Designing a minibinder for the Jumonji ARID domain

How can a small helical protein grip a surface where greasy side chains lie among polar and acidic ones? Burying nonpolar atoms is favorable, but polar groups stripped of water need new partners. That is the problem posed by this largely helical site on the ARID domain of mouse Protein Jumonji.

Target sequence: WGPNVQRLACIKKHLRSQGITMDELPLIGGCELDLACFFRLINEMGGMQQVTDLKKWNKLADMLRIPKTAQDRLAKLQEAYCQYLLSYDSLSP

Starting minibinder, 75 residues: SMAKLLKKQFKKIESWVEKAKTEEEAMDIYKTTGLTLAKVMRKRAGGKDKKIDKLIEKLLKRLLRKIRKKFKKNN

A model of the two together, with the target as the first chain:
């Protein structure tokens, strides 16, 4: 029952309240996207407003272990944020 | 409601733009988060909801005007 498991459960619960059912984690480059880790890493970088340039997006993708060869990995990561985390991040405690 | 969620999320992006120190930083927020959110929300609405499309265009234009106004100087 680590903090990442609890975080993912909170994210899923919030998504259900928004009418979004996430039965499986989204895939980027054939790898499951760790949404809890993604949320944590963004916050460690100073929040989404600090993840503004290509270098920071590439660093984030590498830390999430997304292969550099994955097609359009940065665009897909940005879409996943907007799709799954932005509304959760808007709750902001 | 889709419209309420969309307005709330764009308000968050506008707060990030208000904290931006440079026009380049604000435009990066617009391009990476504003445009991406518009794309995602159009897909969620099924691509056929003209009212949501109009709201998205209104919110994107408002965000861009806020950036221009905050950093507007002699052009």
């Amino acid at each position: 029952w680590g903090p990442n498991v609890q975080r993912l459960a909170c994210i899923k619960k919030h998504l259900r309240s928004q009418g979004i059912t996430m039965d499986e984690l989204p895939l980027i480059g054939g790898c499951e996207l760790d949404l809890a880790c993604f949320f944590r890493l963004i916050n460690e970088m100073g929040g989404m407003q600090q993840v503004t340039d290509l270098k920071k997006w590439n660093k984030l993708a590498d830390m999430l272990r997304i292969p550099k060869t994955a097609q359009d990995r940065l665009a897909k990561l940005q879409e996943a944020y907007c799709q799954y985390l932005l509304s959760y991040d808007s709750l902001s405690p | 409601s889709m419209a309420k969620l969309l307005k709330k999320q764009f308000k968050k992006i506008e707060s990030w733009v208000e904290k931006a120190k440079t026009e380049e930083e604000a435009m990066d927020i617009y391009k990476t988060t504003g445009l991406t959110l518009a794309k995602v929300m159009r897909k969620r609405a099924g691509g056929k909801d003209k009212k949501i499309d109009k709201l998205i265009e209104k919110l994107l234009k408002r965000l861009l005007r806020k950036i221009r106004k905050k950093f507007k100087k002699n052009n």

All structures and binding outcomes here are computational estimates, and none has been measured. Each round makes changes to the parent sequence, the best design so far, and they are carried forward only if the prediction improves.

1. What do W16Q and L37F do to the starting design? Prediction: They are expected to reduce affinity greatly. In the parent sequence, Trp16 on helix 1 lies against target Met48, Gln49, Tyr81 and Leu86, while Leu37 on helix 2 meets target Cys82 and Leu86. The variant has no reliably modelled position on the target. Losing the broad indole ring or crowding position 37 could each be responsible.

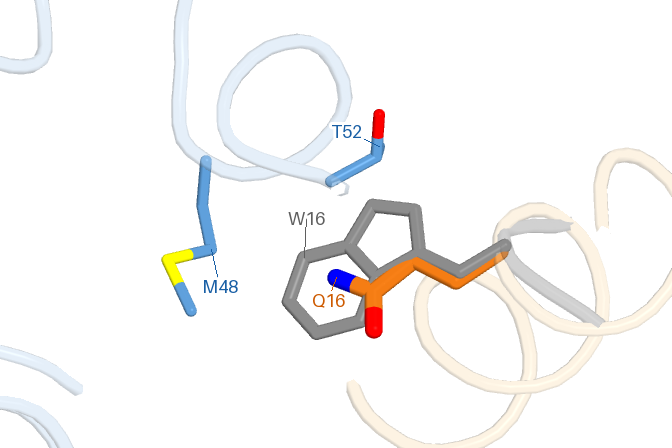
W16Q near target Met48 and Thr52, with the old binder laid onto the new pose, the old side chain in gray, the new one in orange and target residues in blue. These views use one predicted model apiece and draw its polar contacts as dashes; the discussion ignores those that don't recur across predictions.

2. How does the binder fare with E25Q, T36H and R44V? Prediction: It comes out far behind. Binder Thr36 originally rests on target Gln78, Glu79 and Cys82, binder Arg44 reaches target Ile20, and binder Glu25 has no steady partner. Histidine may be too bulky at position 36, but no dependable complex emerges to show this.

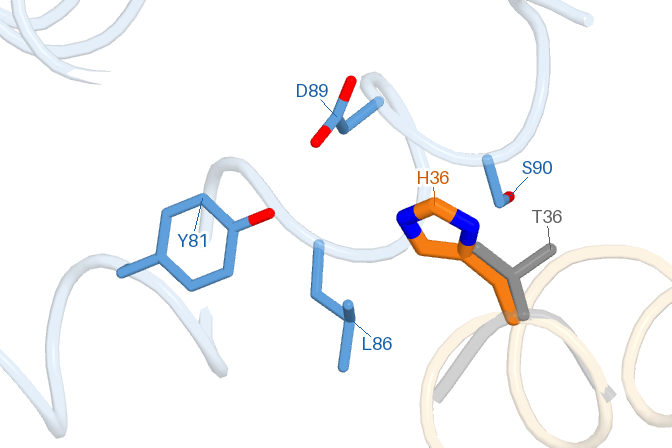
T36H, with the old binder overlaid on the new pose, beside target Tyr81, Leu86, Asp89 and Ser90.

3. What follows from D28H and R44I? Prediction: This is a much poorer predicted binder. The changes replace the charged side chains that touch target Thr52 and Ile20, respectively. The variant's placement is uncertain, so its contacts cannot reveal which matters more.

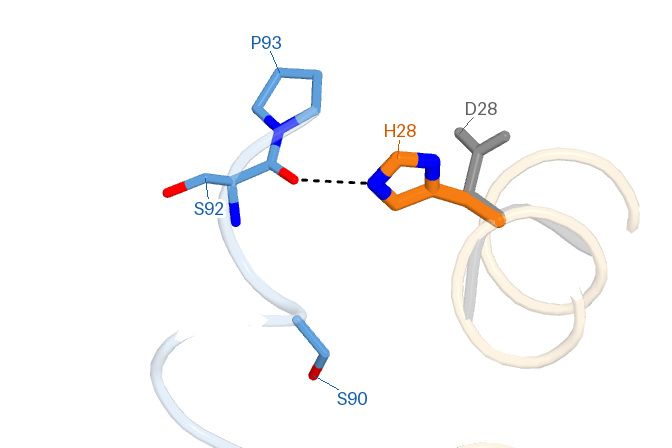
D28H, with the old binder overlaid on the new pose, beside target Ser90, Ser92 and Pro93.

4. What about T36H with V40L? Prediction: The pair falls far behind. Binder Thr36 and Val40 sit a helical turn apart, the latter against target Glu79 and Gln83. Both replacements are larger and may keep helix 2 from seating closely, although the resulting pose is too doubtful to confirm it.

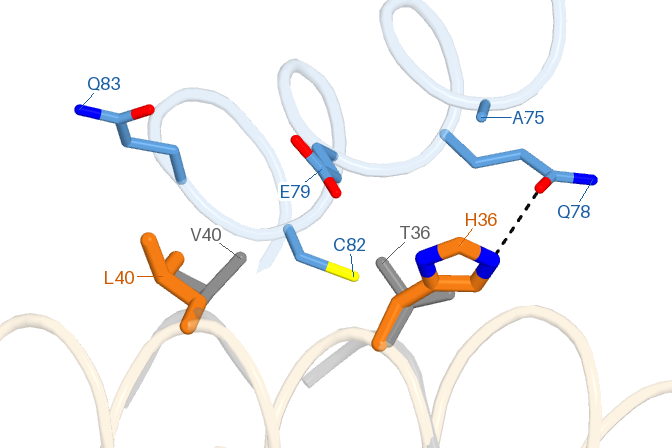
T36H and V40L with target Ala75, Gln78, Glu79, Cys82 and Gln83.

5. How do Q9S and A45S compare with the parent sequence? Prediction: Expected affinity is about the same, and neither is kept. Binder Ser9 still touches target Leu86 but gives up glutamine's contact with target Ser87. Position 45 has no steady contact either way. In possible compensation, binder Leu5 picks up target Ser87, and binder Lys12 hydrogen-bonds to the backbone of target Ser92.

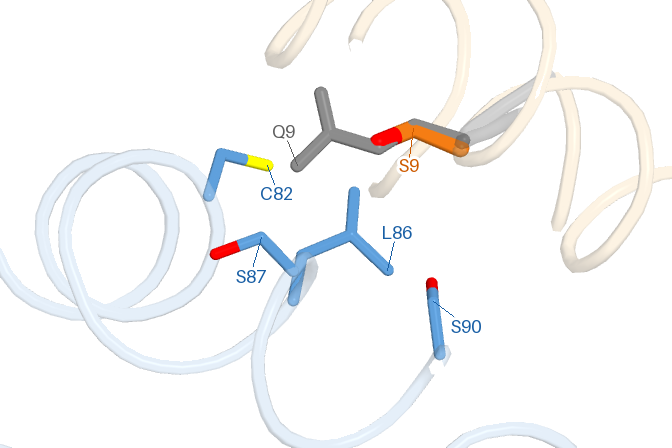
Q9S with target Cys82, Leu86, Ser87 and Ser90.

6. What happens with L5E and T32N? Prediction: They are expected to enhance affinity, and both enter the parent sequence. Binder Thr32 only grazes the target, whereas Asn32 hydrogen-bonds to the backbone of target Thr52, in a loop. Binder Ile29 and Asp28 also settle against target Thr52 and Asp53, respectively, despite the like charges of the aspartates. Position 5 skims target Gln18 and Ser87 before and after, so the amide's reach to the loop is the likelier, though unproven, explanation.

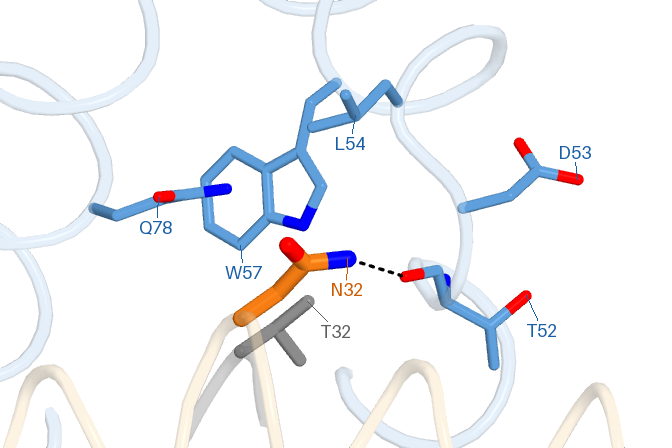
T32N with target Thr52, Asp53, Leu54, Trp57 and Gln78.

7. What is the effect of Q9G, N32H and T33W? Prediction: The variant comes out behind. Binder Trp33 covers target Met48, Trp57, Gln78, Tyr81 and Cys82, a patch that threonine hardly reaches. However, binder His32 loses the backbone hydrogen bond, and Gly9, a poor helix former, nearly lets go of target Leu86. These losses may outweigh the added packing.

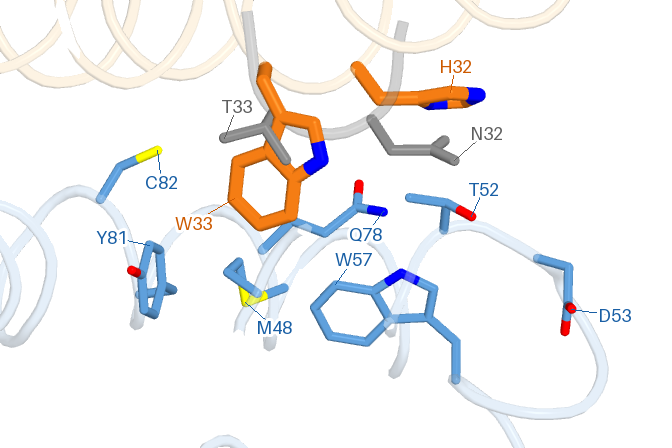
T33W and N32H with target Met48, Thr52, Trp57, Gln78 and Tyr81 among the residues shown.

8. Where do E25I and V40N leave the design? Prediction: It is a far poorer predicted binder, with no trustworthy docked arrangement. In the parent sequence, Glu25 only brushes target Thr52, while Val40 fits against target Glu79, Cys82 and Gln83. Burying a polar amide in place of that valine is a plausible cost.

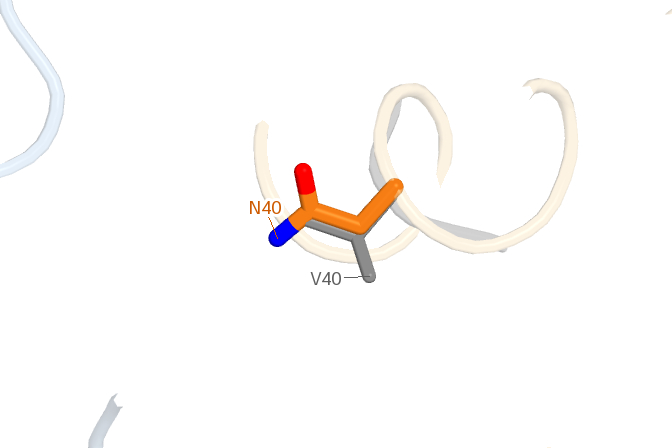
V40N, with the old binder overlaid on the new pose and no target residue near enough to draw.

9. What do T33L, T36P and D53N bring? Prediction: They are expected to enhance affinity greatly, and all three join the parent sequence. Binder Leu33 turns threonine's glancing contact into packing against target Met48, Trp57 and Tyr81, whose nonpolar surfaces suit leucine. Binder Pro36 keeps only target Gln78 of threonine's partners, and binder position 53, on helix 3, has no steady contact before or after. Filling the hydrophobic patch seems the best explanation, but this round does not isolate it.

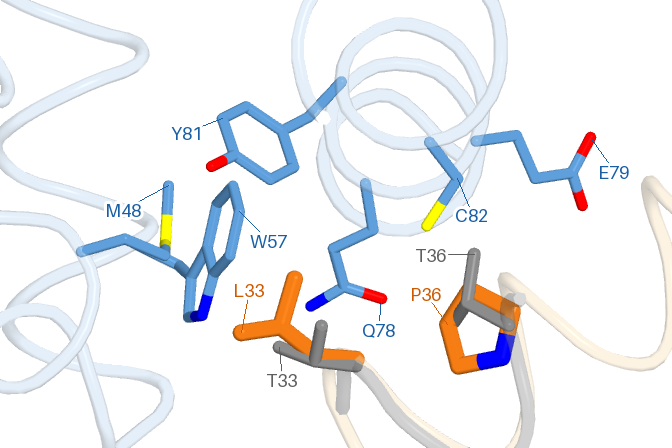
T36P and T33L with target Met48, Trp57, Gln78, Glu79, Tyr81 and Cys82.

10. How do E25S and V40Y fare? Prediction: They are expected to reduce affinity. Binder Tyr40 retains valine's contacts with target Cys82 and Gln83 but not Glu79, and binder Lys39 loses its salt bridge to that glutamate. Position 25 remains marginal. The large ring may be disturbing the neighboring charge pair.

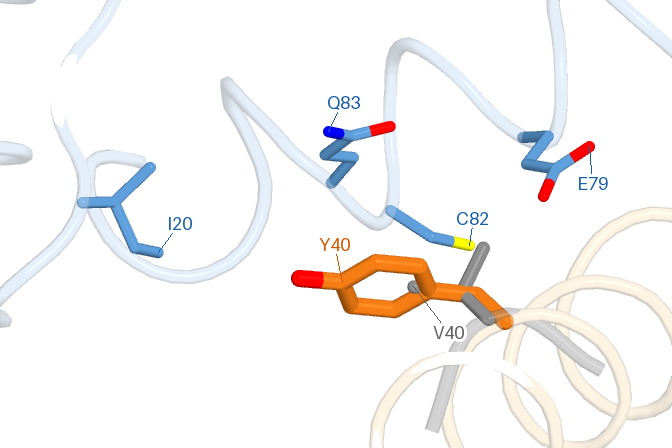
V40Y with target Ile20, Glu79, Cys82 and Gln83.

11. What if K19Y, K39N and V40K are combined? Prediction: The design lands far behind and cannot be placed with confidence. Binder Lys19 has only a faint contact with target Gln49 to lose. More likely costs are that neutral Asn39 cannot form the binder's salt bridge to target Glu79, and that binder Lys40 puts a long, charged chain in valine's compact seat.

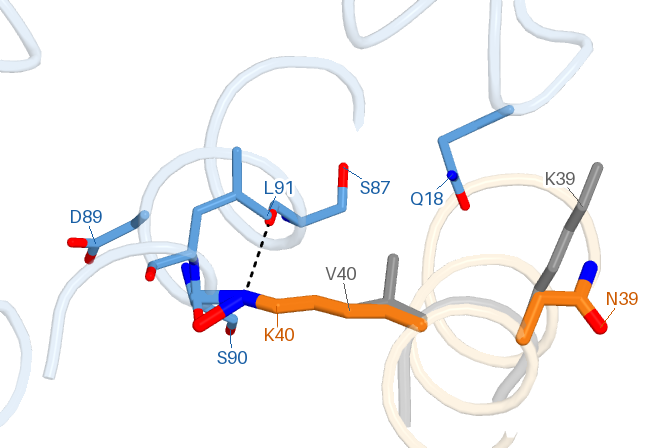
V40K and K39N, with the old binder overlaid on the new pose, beside target Gln18, Ser87, Asp89, Ser90 and Leu91.

12. What comes of K12R, K19G and P36T? Prediction: The variant is about level with the parent sequence, which stays. Binder Arg12 rests on target Ser90 in place of lysine's backbone hydrogen bond to target Ser92, and position 19 remains peripheral. Binder Thr36 regains target Glu79 and Cys82. Unless the changes offset one another, proline is probably not the main source of the gain in round 9.

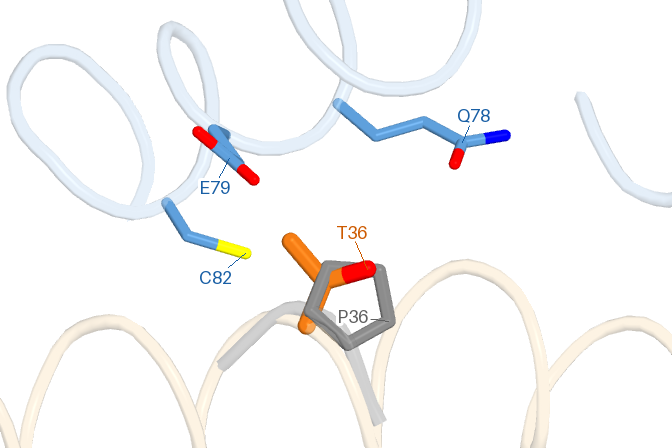
P36T with target Gln78, Glu79 and Cys82.

13. How does the design respond to Q9T and W16T? Prediction: Expected affinity hardly moves, and the changes are not adopted. Binder Thr9 still meets target Leu86, but Thr16 keeps only target Gln49 of tryptophan's partners. Binder Lys12 gains hydrogen bonds to the backbone of target Leu86 and Ser87, which may make up for the missing ring.

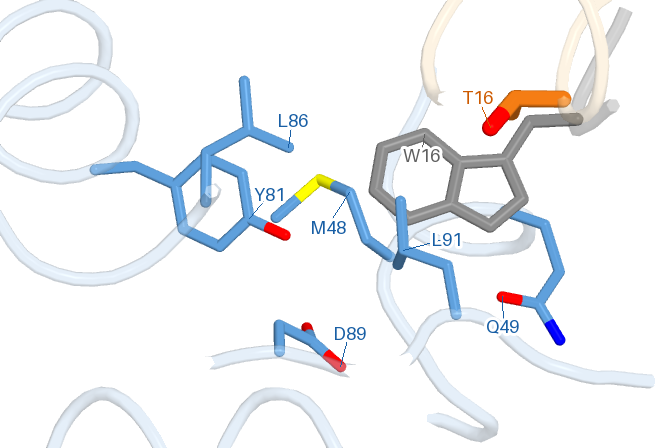
W16T with target Met48, Gln49, Tyr81, Leu86, Asp89 and Leu91.

14. What about W16N with D28M? Prediction: This is a much poorer predicted binder. Binder Asn16 merely skims target Gln49 and Leu91, and Met28 gives up aspartate's packing on target Thr52 and Asp53. Binder Ile29 also leaves target Thr52. Binder Lys12 gains the same bonds as in round 13, so the weaker hold on the target loop may explain the different outcome.

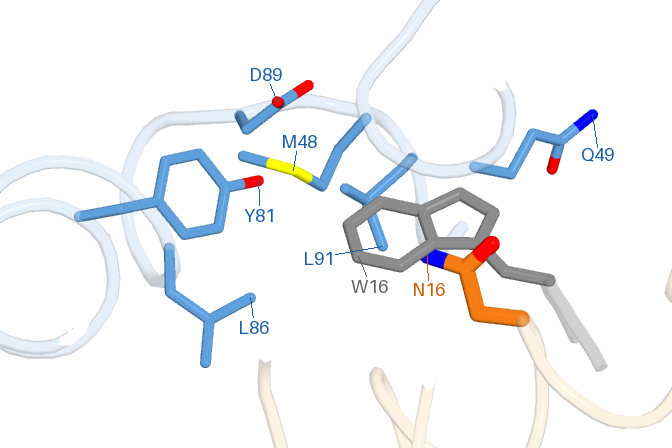
W16N with target Met48, Gln49, Tyr81, Leu86, Asp89 and Leu91.

15. What do W16V, L37Y and R44I do together? Prediction: They are expected to reduce affinity sharply. In the parent sequence, Trp16 and Leu37 both touch target Leu86, while Arg44 scarcely reaches target Ile20. Shrinking position 16 and enlarging position 37 may spoil that shared fit, but there is no credible pose to inspect.

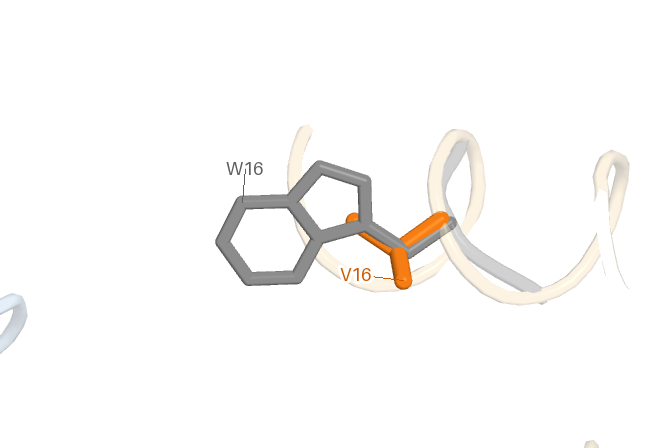
W16V, with the old binder overlaid on the new pose and no target residue within drawing range.

16. How do Q9L, K12R and N32I turn out? Prediction: They make a poorer predicted binder. Binder Leu9 adds a contact with target Ser87, and Arg12 moves the binder's hydrogen bond from the backbone of target Ser92 to that of Asp89. Binder Ile32 lies against target Thr52, Trp57 and Gln78, but its side chain cannot hydrogen-bond, and binder Leu33 loses target Trp57. Nonpolar contact at position 32 seems a weak substitute for the amide.

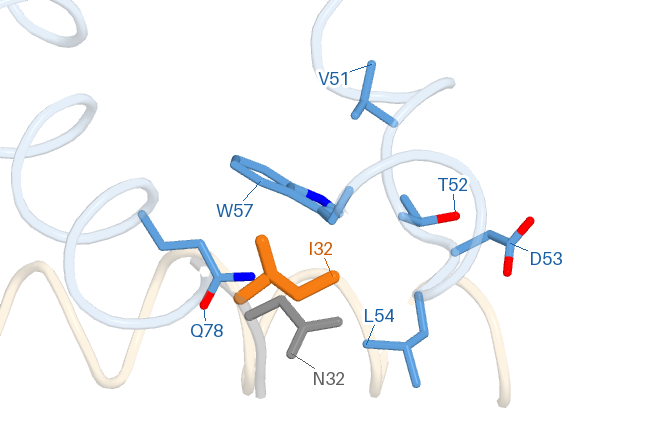
N32I with target Val51, Thr52, Asp53, Leu54, Trp57 and Gln78.

17. What results from pairing W16N with V40Y? Prediction: The design comes out far behind, with no well-defined binding mode. The changes remove the binder's indole from target Met48 and Tyr81 and replace the valine beside target Glu79 and Gln83. Disturbing both helices at once may leave too little to orient the binder.

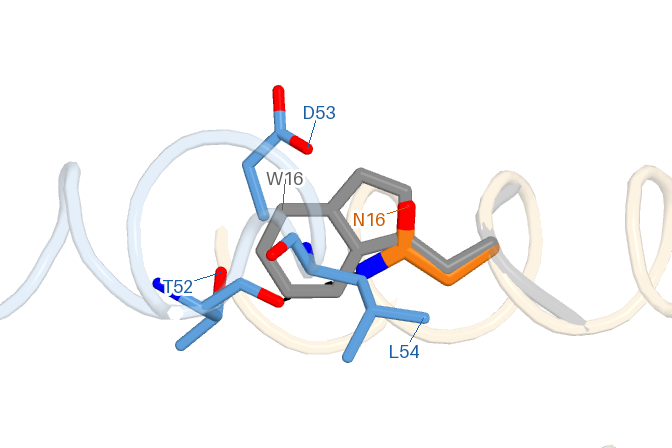
W16N, with the old binder overlaid on the new pose, beside target Thr52, Asp53 and Leu54.

18. Where do Q9L, N32I and P36T lead? Prediction: They are expected to reduce affinity. Binder Leu9 adds target Ser87, and binder Thr36 adds target Glu79 and Cys82. Binder Ile32 touches target Asp53, Trp57 and Gln78, but the bond to target Thr52 disappears, and binder Leu33 again loses target Trp57. The resemblance to round 16 points toward N32I, although both rounds also contain Q9L.

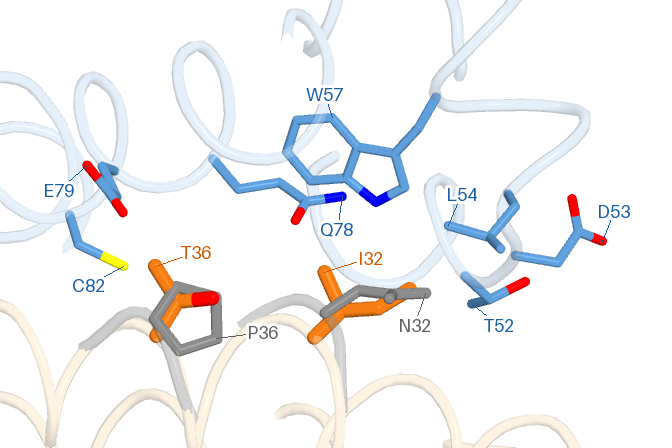
N32I and P36T with target Thr52, Asp53, Leu54, Trp57, Gln78, Glu79 and Cys82.

19. What happens with Q9L and K43R? Prediction: The pair comes out slightly ahead and is kept. Binder Lys43 hardly reaches target Glu79, whereas the longer Arg43 forms a salt bridge with it. Binder Leu9 covers target Ser87 as well as Leu86. Either could supply the small gain, and the result strengthens the suspicion that N32I is the liability in rounds 16 and 18.

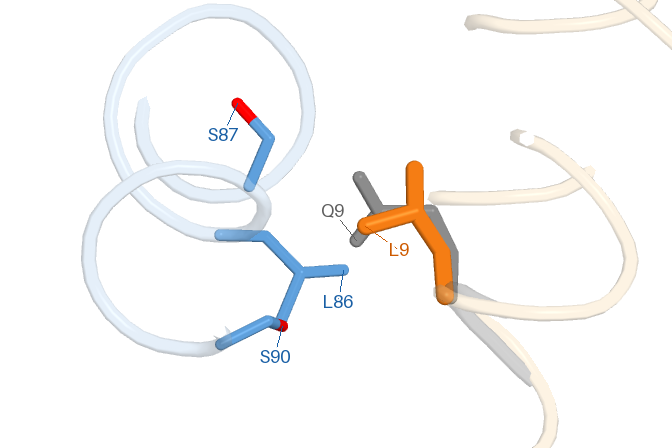
Q9L with target Leu86, Ser87 and Ser90.

The best design overall is that of round 19, a far better predicted binder than the start, with a confidently modelled interface. It carries L5E, Q9L, T32N, T33L, T36P, K43R and D53N.

Final sequence: SMAKELKKLFKKIESWVEKAKTEEEAMDIYKNLGLPLAKVMRRRAGGKDKKINKLIEKLLKRLLRKIRKKFKKNN

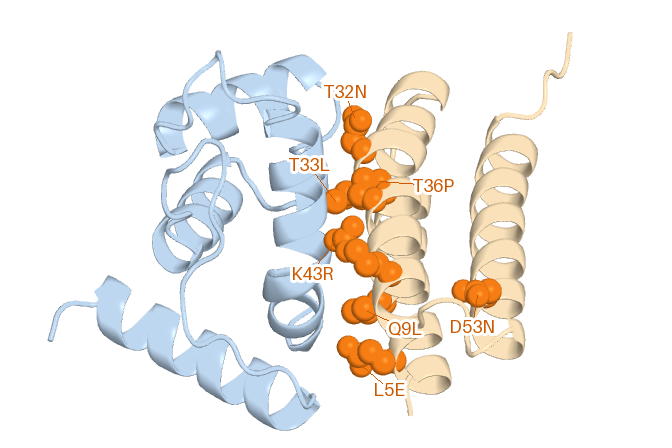
The whole final complex, with the target in pale blue, the binder in pale orange and side chains that differ from the start as orange spheres.

What does this target want from a binder? Since changes always come in groups, each preference is an inference. The predictions favor a nonpolar center, with binder Leu33 against target Met48, Trp57 and Tyr81, binder Leu37 against target Cys82 and Leu86, and a compact valine at binder position 40. Binder Trp16 extends this center; one variant with threonine there holds level, but those with glutamine, asparagine or valine fall far behind.

Around the center, the predictions favor well-placed polar groups: binder Asn32 bonding to the backbone of target Thr52, supported by binder Asp28 and Ile29, and positive side chains at binder positions 39 and 43 facing target Glu79. Binder positions 9 and 12 appear more forgiving, and position 36 accepts proline or threonine. The predictions argue against histidine at binder position 36, aromatic rings at 37, larger or polar side chains at 40, and giving up the hydrogen bond at 32 for more packing.